User: The target is the addiction module toxin RelE from an unclassified Candidatus Peregrinibacteria organism.

Target sequence: MVIFKFTKYAKRQFLKFENDIQLRITDKLKYLKSHPDIFSILVLMKDSRFTTHRLRVGSYRLILRLNVHKKNYIEFIVVKAGDRREVYK

Starting nanobody, numbered sequentially: QVQLQESGGGLVQAGGSLRLSCAASGNIDNILIMGWYRQAPGKERELVASISSNGIAKYADSVKGRFTISRDNAKNTVYLQMNSLKPEDTAVYYCAATQVSPDPGDPGGGYLQRYWGQGTQVTVSS

Predicted complex (target, then binder):
Amino acid sequence: MVIFKFTKYAKRQFLKFENDIQLRITDKLKYLKSHPDIFSILVLMKDSRFTTHRLRVGSYRLILRLNVHKKNYIEFIVVKAGDRREVYK
Amino acid sequence: QVQLQESGGGLVQAGGSLRLSCAASGNIDNILIMGWYRQAPGKERELVASISSNGIAKYADSVKGRFTISRDNAKNTVYLQMNSLKPEDTAVYYCAATQVSPDPGDPGGGYLQRYWGQGTQVTVSS
Repeated sequence: MVIFKFTKYAKRQFLKFENDIQLRITDKLKYLKSHPDIFSILVLMKDSRFTTHRLRVGSYRLILRLNVHKKNYIEFIVVKAGDRREVYK
Repeated sequence: QVQLQESGGGLVQAGGSLRLSCAASGNIDNILIMGWYRQAPGKERELVASISSNGIAKYADSVKGRFTISRDNAKNTVYLQMNSLKPEDTAVYYCAATQVSPDPGDPGGGYLQRYWGQGTQVTVSS
């Protein structure tokens, strides 16, 4: 079971995206929930003080903090969302 | 939960027009975006058009200038006006909605939920 929770900040960023980007992100997260090896898709970020991954959706990125990793339960917190040129700032 | 009911599909000759409707019912609070997808036999489902709660519309390149999405908030219904139809537009058309649900542990945050209709057939003959 895989869960993606948006922080207040990440939700606010997501709501500003154009419709097609919102839908593509939504579809990608649904796909990941059913994927047999989600960590094969996510990119582990270097130089992070927390276990942090990124998810690519076209030119956009979601920055994910791994909050819970238990047997049969994985929970990510979406802490940022944005175009790849902006999201790392 | 949200239920979506499509209507308006059918058979039409090339160059013709159809109007699809999608009525949303149930717990319709915080629906962010509604849209239309289509799936032709042997192909993947693709986004055709979407409309935000604020009325901002977006279209796939293949339908721009021919299709118009609109929303009637009083009826909780979204429409797809399809003009200048081509045989390549033949598909099952699905209505979809994205809703944000509150997170009890973080009331400012949330979860995304996705709902689908059962589909309506559009067939464009040459």

All structures and binding effects here are computed, not measured.

Will changing serine 52 to glycine and isoleucine 56 to leucine in CDR2, with aspartate 103 to glutamate in CDR3, let the binder engage the target more strongly? Their contacts are unknown, since the starting design cannot be placed reliably.

Advisor: No, less strongly, by prediction. The variant is also unplaced, so contacts offer no explanation.

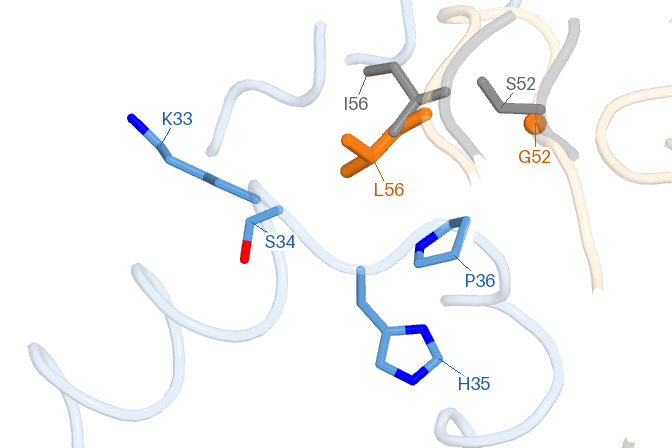
Serine 52 to glycine and isoleucine 56 to leucine, overlaid near target Lys33, Ser34, His35 and Pro36, with old side chains gray, new ones orange and target residues blue. Only one of the repeated predictions is pictured each time, with dashes for its possible hydrogen bonds; the text follows the consensus of the predictions, so the two can differ.

User: Does aspartate 103 to glutamine, alone, reduce the starting binder's affinity?

Advisor: Yes, it is predicted to. Removing this charge still yields no dependable binding mode.

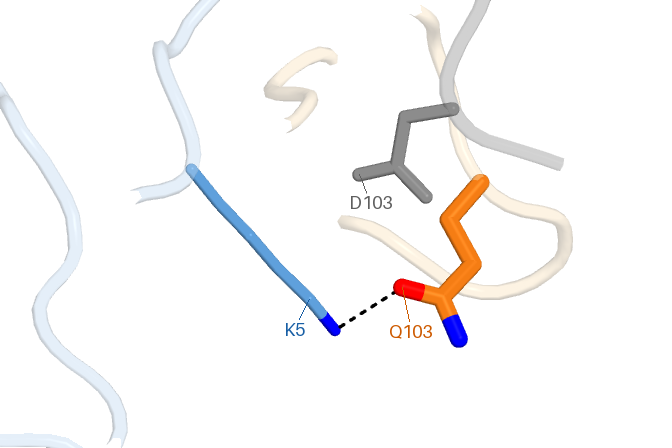
Aspartate 103 to glutamine, with target Lys5.

User: What would you expect from threonine 98 to valine with glycine 108 to glutamate, both in CDR3 and without known partners?

Advisor: Expect stronger binding, probably. A credible complex emerges, with Val98 against target Thr26 and Glu108 forming a salt bridge to target Lys8. Either or both could anchor the loop. This becomes the running best.

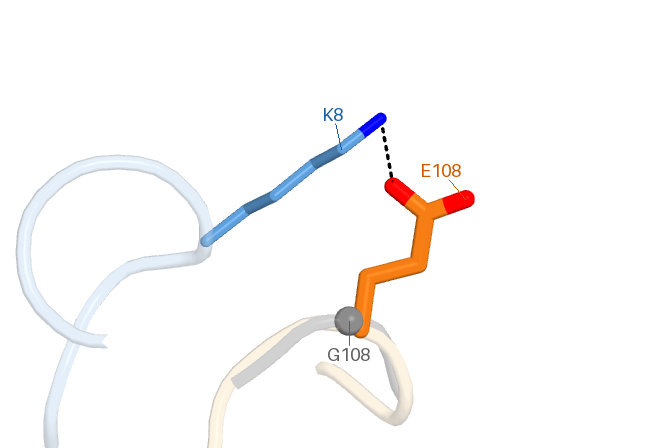
Glycine 108 to glutamate, with target Lys8.

User: Is binding impaired by serine 50 to methionine, glutamate 108 to glutamine and tyrosine 111 to lysine? Ser50 in CDR2 hydrogen-bonds to target Asn19, Glu108 pairs with target Lys8, and Tyr111 in CDR3 grazes target Phe4.

Advisor: Yes, severely, in the prediction. The binder's placement becomes uncertain. A hydroxyl, a negative charge and an aromatic ring go at once, so no single cause stands out.

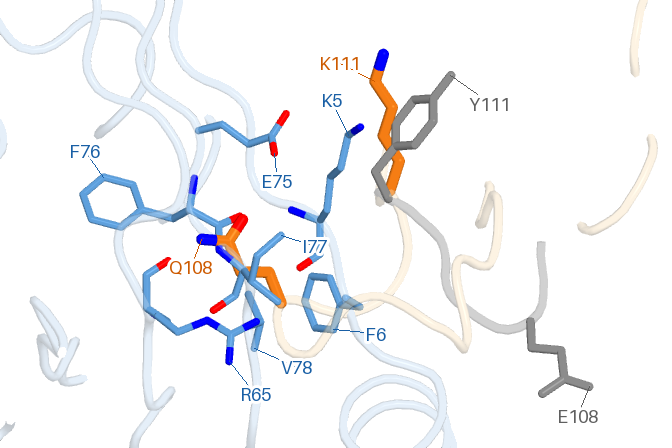
Glutamate 108 to glutamine and tyrosine 111 to lysine, overlaid on the earlier pose near target Lys5, Phe6 and Ile77.

User: Will serine 50 to asparagine with isoleucine 56 to glutamate strengthen engagement? Both hydrogen-bond to target Asn19, Ile56 through its backbone.

Advisor: No, predicted binding is much weaker, with no settled pose. Asparagine may crowd the site, or glutamate may be repelled by target Glu18.

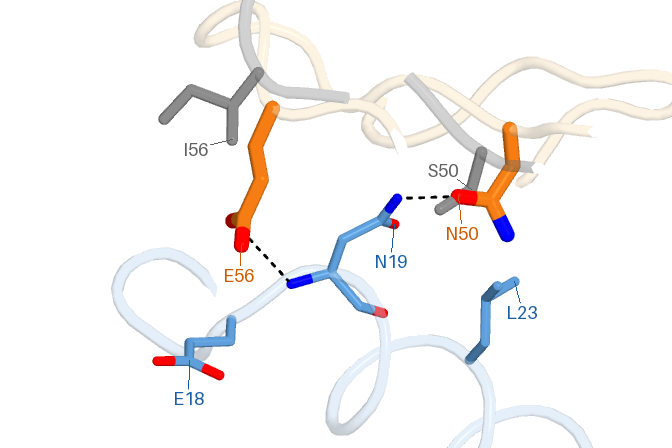
Serine 50 to asparagine and isoleucine 56 to glutamate, with target Glu18, Asn19 and Leu23.

User: Does glycine 110 to serine reduce affinity? This CDR3 glycine makes a backbone-to-backbone hydrogen bond with target Phe6.

Advisor: Yes, predicted affinity falls sharply and the pose becomes unreliable. Pairing with the target's strand may require glycine's small size or backbone freedom.

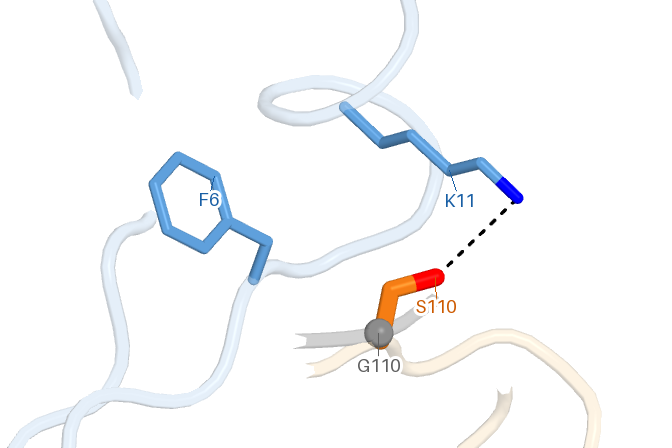
Glycine 110 to serine, with target Phe6 and Lys11.

User: What would you expect from glutamate 108 to proline, replacing the partner of target Lys8?

Advisor: Expect much weaker binding, likely. No convincing complex remains. Proline cannot make the salt bridge, and its rigid backbone may distort the loop beside target Phe6.

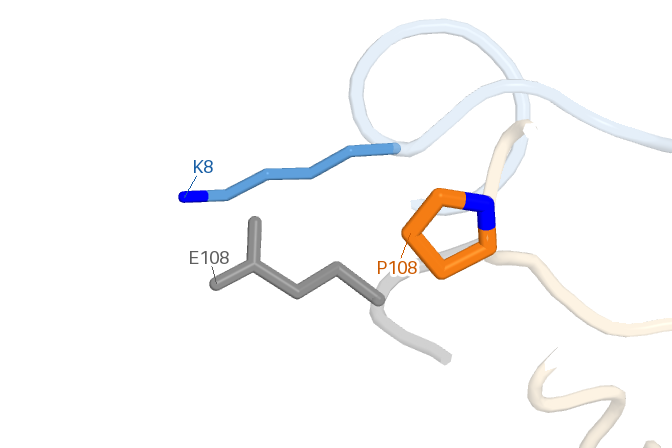
Glutamate 108 to proline, overlaid on the earlier pose by target Lys8.

User: Is binding impaired by serine 50 to alanine with glutamate 108 to phenylalanine? The old residues contact target Asn19 and Lys8, respectively.

Advisor: Yes, heavily, as modelled, and the binder has no clear placement. Both polar interactions become impossible, but their separate costs are unknown.

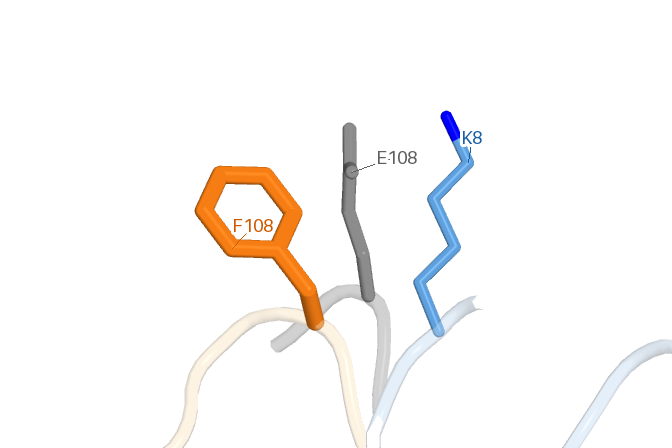
Glutamate 108 to phenylalanine, overlaid on the earlier pose by target Lys8.

User: Will tyrosine 111 to aspartate strengthen engagement? The tyrosine only brushes target Phe4.

Advisor: No, predicted binding is far weaker, without a trustworthy pose. So light a contact hardly explains this; perhaps the ring supports the loop's shape.

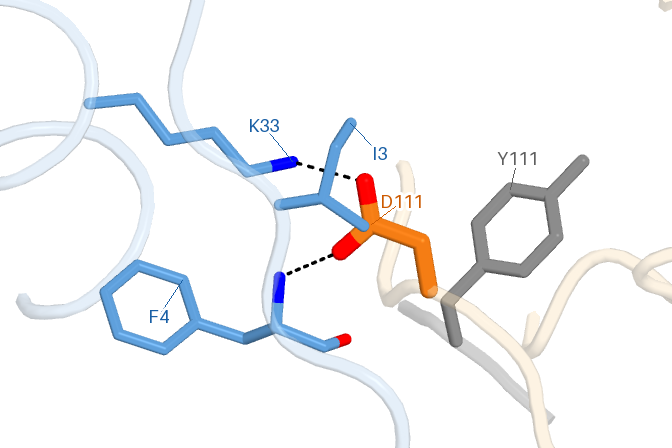
Tyrosine 111 to aspartate, with target Ile3, Phe4 and Lys33.

User: Does serine 52 to asparagine reduce affinity? The serine just reaches target Asn19.

Advisor: No, it raises predicted affinity. Asn52 hydrogen-bonds to target Asn19, probably because its amide reaches farther than the hydroxyl. It joins the running best.

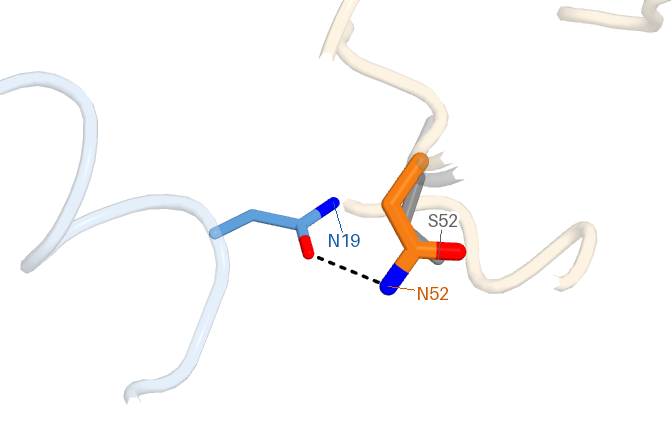
Serine 52 to asparagine, with target Asn19.

User: What would you expect from asparagine 52 to tryptophan with leucine 112 to phenylalanine? Asn52 bonds to target Asn19, while Leu112 in CDR3 nestles against target Phe6, Phe14 and Thr26.

Advisor: Expect far weaker binding, likely. The complex is no longer well defined. Either ring could be too bulky for its site.

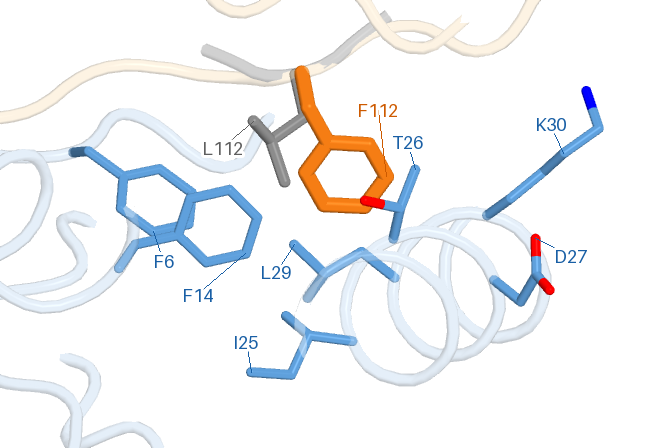
Leucine 112 to phenylalanine, overlaid on the earlier pose among target Phe6, Phe14 and Thr26.

User: Is binding impaired by lysine 58 to asparagine with leucine 112 to isoleucine? Lys58 in CDR2 forms salt bridges with target Glu18 and Asp20, and Leu112 occupies the patch by target Phe14.

Advisor: Yes, predicted binding is impaired. Ile112 keeps the same partners, but Asn58 makes no lasting contact, and binder Ser50 loses its bond to target Asn19. The missing positive charge is the likelier cause, though it is not isolated.

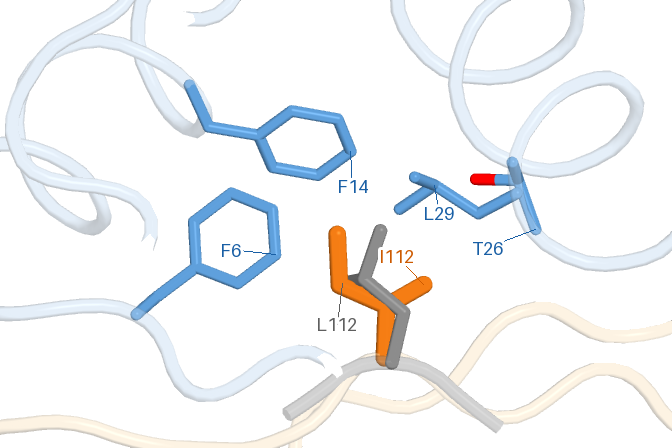
Leucine 112 to isoleucine, with target Phe6, Phe14, Thr26 and Leu29.

User: Will tyrosine 111 to lysine, by itself, strengthen engagement? The ring now skims target Phe4, Lys5 and Phe6.

Advisor: No, computed binding is much weaker and the pose is in doubt. Both charges have now fared badly here, which suggests that losing the ring matters.

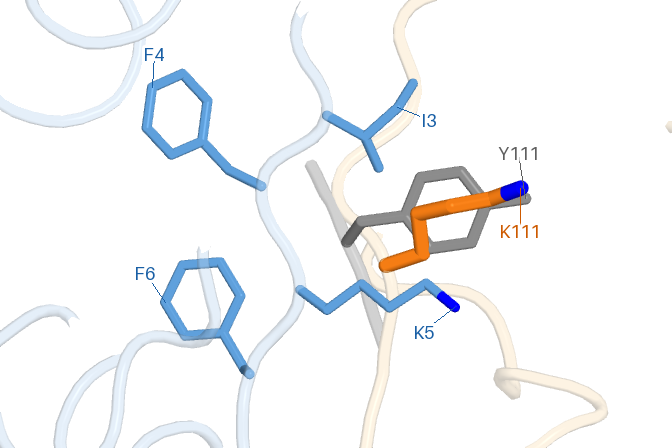
Tyrosine 111 to lysine, with target Ile3, Phe4, Lys5 and Phe6.

User: Does isoleucine 33 to valine in CDR1 reduce affinity? Ile33 rests against target Asn19 and Leu23.

Advisor: No, the prediction is that it raises it. Val33 keeps both partners, while binder Val98 gains target Phe14 and Leu23, and binder Tyr111 gains target Ile3. Binder Asp103 leaves target Lys5. The smaller side chain may let the surfaces settle closer, and it enters the running best.

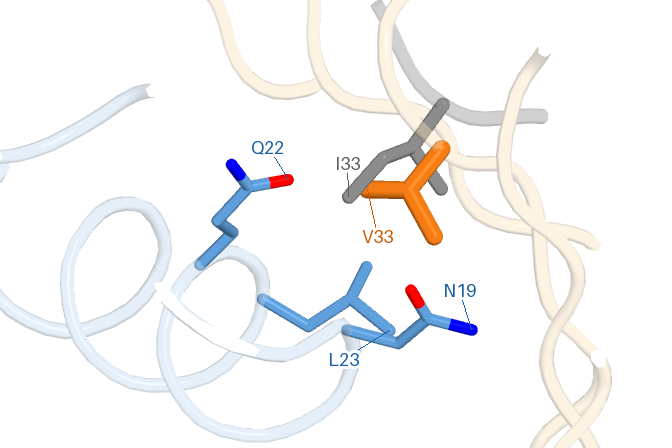
Isoleucine 33 to valine, with target Asn19, Gln22 and Leu23.

User: What would you expect from leucine 32 to asparagine, proline 107 to arginine and glutamate 108 to tyrosine? Leu32 in CDR1 lies against target Phe14 and Leu15. Pro107 grazes target Lys11, and Glu108 pairs with target Lys8 while its backbone bonds to Lys11.

Advisor: Expect stronger binding, probably. Asn32 hydrogen-bonds to target Gln22, Arg107 brushes target Lys8, and Tyr108 lies against target Lys5, Phe6 and Ile77. Binder Val100 picks up target Leu15 and binder Asp106 bonds to target Lys8, though Asn52 loses its hydrogen bond.

Neighbors seem to take over the vacated contacts, so glutamate at 108 is dispensable in this setting. No substitution can be credited alone, and all three join the running best.

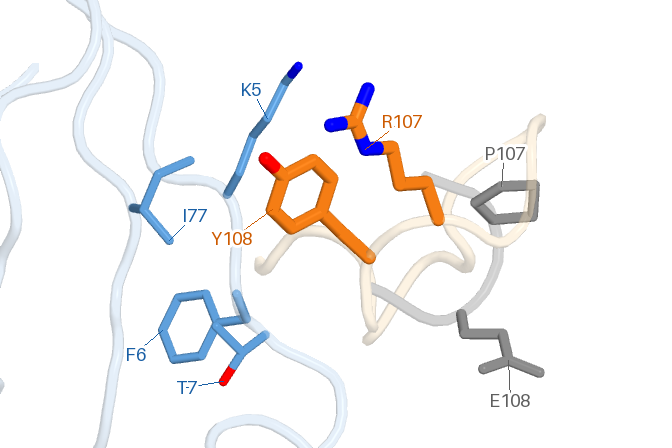
Proline 107 to arginine and glutamate 108 to tyrosine, overlaid near target Lys5, Phe6, Thr7 and Ile77.

User: Is binding impaired by arginine 114 to phenylalanine? This CDR3 arginine runs along target Leu23, Thr26, Asp27 and Lys30, hydrogen-bonding to Thr26 and the Leu23 backbone.

Advisor: No, predicted binding is preserved. Phe114 covers the same residues and keeps the backbone bond to target Lys30. The side-chain hydrogen bonds go, as do binder Trp116's contacts with target Asp27 and binder Leu112's with Thr26. Covering this helix may matter more than bonding to it. The running best keeps arginine.

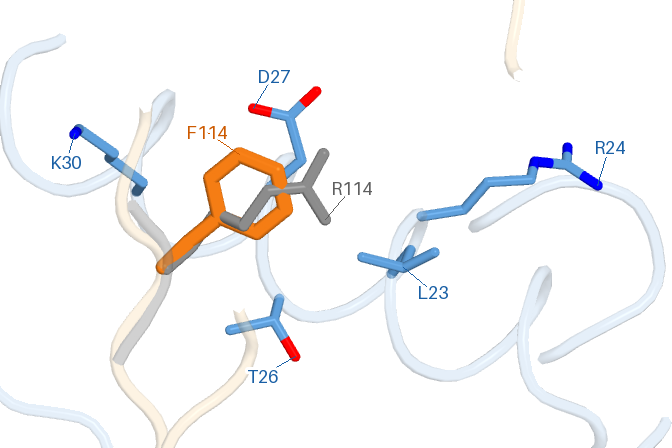
Arginine 114 to phenylalanine, with target Leu23, Thr26, Asp27 and Lys30.

User: Will isoleucine 51 to leucine in CDR2 strengthen engagement? Ile51 has only marginal contact with target Asn19.

Advisor: No, predicted binding is about as strong. Leu51 is equally peripheral, and although binder Asn52 regains its bond to target Asn19, that brings no clear gain. Isoleucine stays.

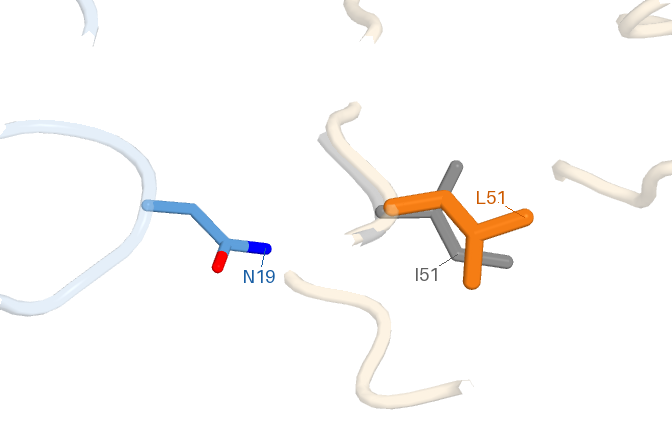
Isoleucine 51 to leucine, with target Asn19.

User: Does asparagine 52 to isoleucine reduce affinity? In the running best, Asn52 touches target Asn19 only lightly.

Advisor: Yes, it greatly reduces predicted affinity. Ile52 presses against target Asn19, while binder Ser50 loses its packing there, Val100 leaves target Leu15, and Asp106 loses its salt bridge to target Lys8. New salt bridges, from binder Asp103 to target Lys5 and binder Arg114 to target Asp27, do not compensate. A branched, nonpolar group at this polar site may shift the whole binder.

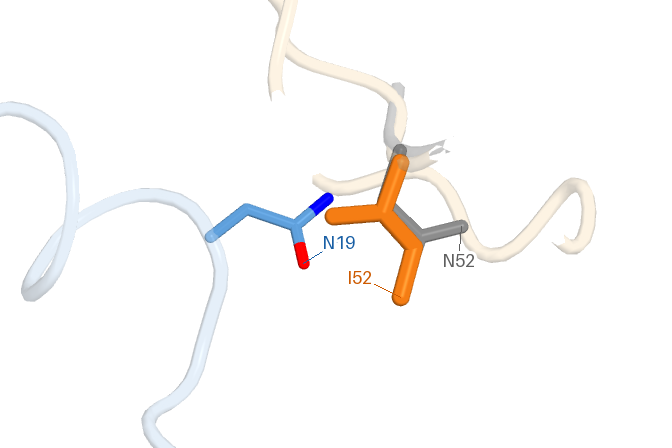
Asparagine 52 to isoleucine, with target Asn19.

User: Which design is best overall, and what does this target want?

Advisor: The best carries Asn32, Val33, Asn52, Val98, Arg107 and Tyr108. It has a confidently modelled interface and is predicted to bind far better than the start.

Final sequence: QVQLQESGGGLVQAGGSLRLSCAASGNIDNINVMGWYRQAPGKERELVASINSNGIAKYADSVKGRFTISRDNAKNTVYLQMNSLKPEDTAVYYCAAVQVSPDPGDRYGGYLQRYWGQGTQVTVSS

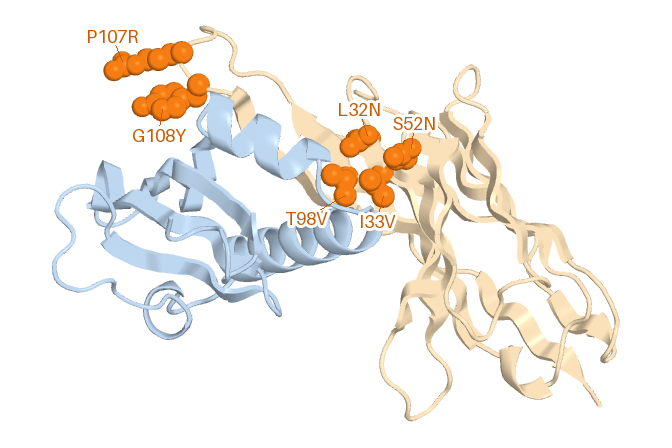
The final complex, with the target pale blue, the binder pale orange and side chains that differ from the start as orange spheres.

The predictions favor a CDR3 that pairs with the target's strand at Phe6 through binder Gly109 and Gly110, flanked by Tyr108 and Tyr111, with Asp106 meeting target Lys8. Medium-sized aliphatic side chains at binder positions 33, 98, 100 and 112 cover the patch around target Phe6, Phe14, Leu15, Leu23 and Thr26. Position 114 accepts arginine or phenylalanine along the helix, beside framework Trp116.

On the polar side, they favor binder Ser50 and Asn52 near target Asn19, and Lys58 opposite target Glu18. They disfavor proline at 108, serine in place of Gly110, a charge at 111 and isoleucine at 52. Replacing Ser50 or Lys58, or putting large rings at 52 or 112, also looks risky, though those substitutions appear only in combinations.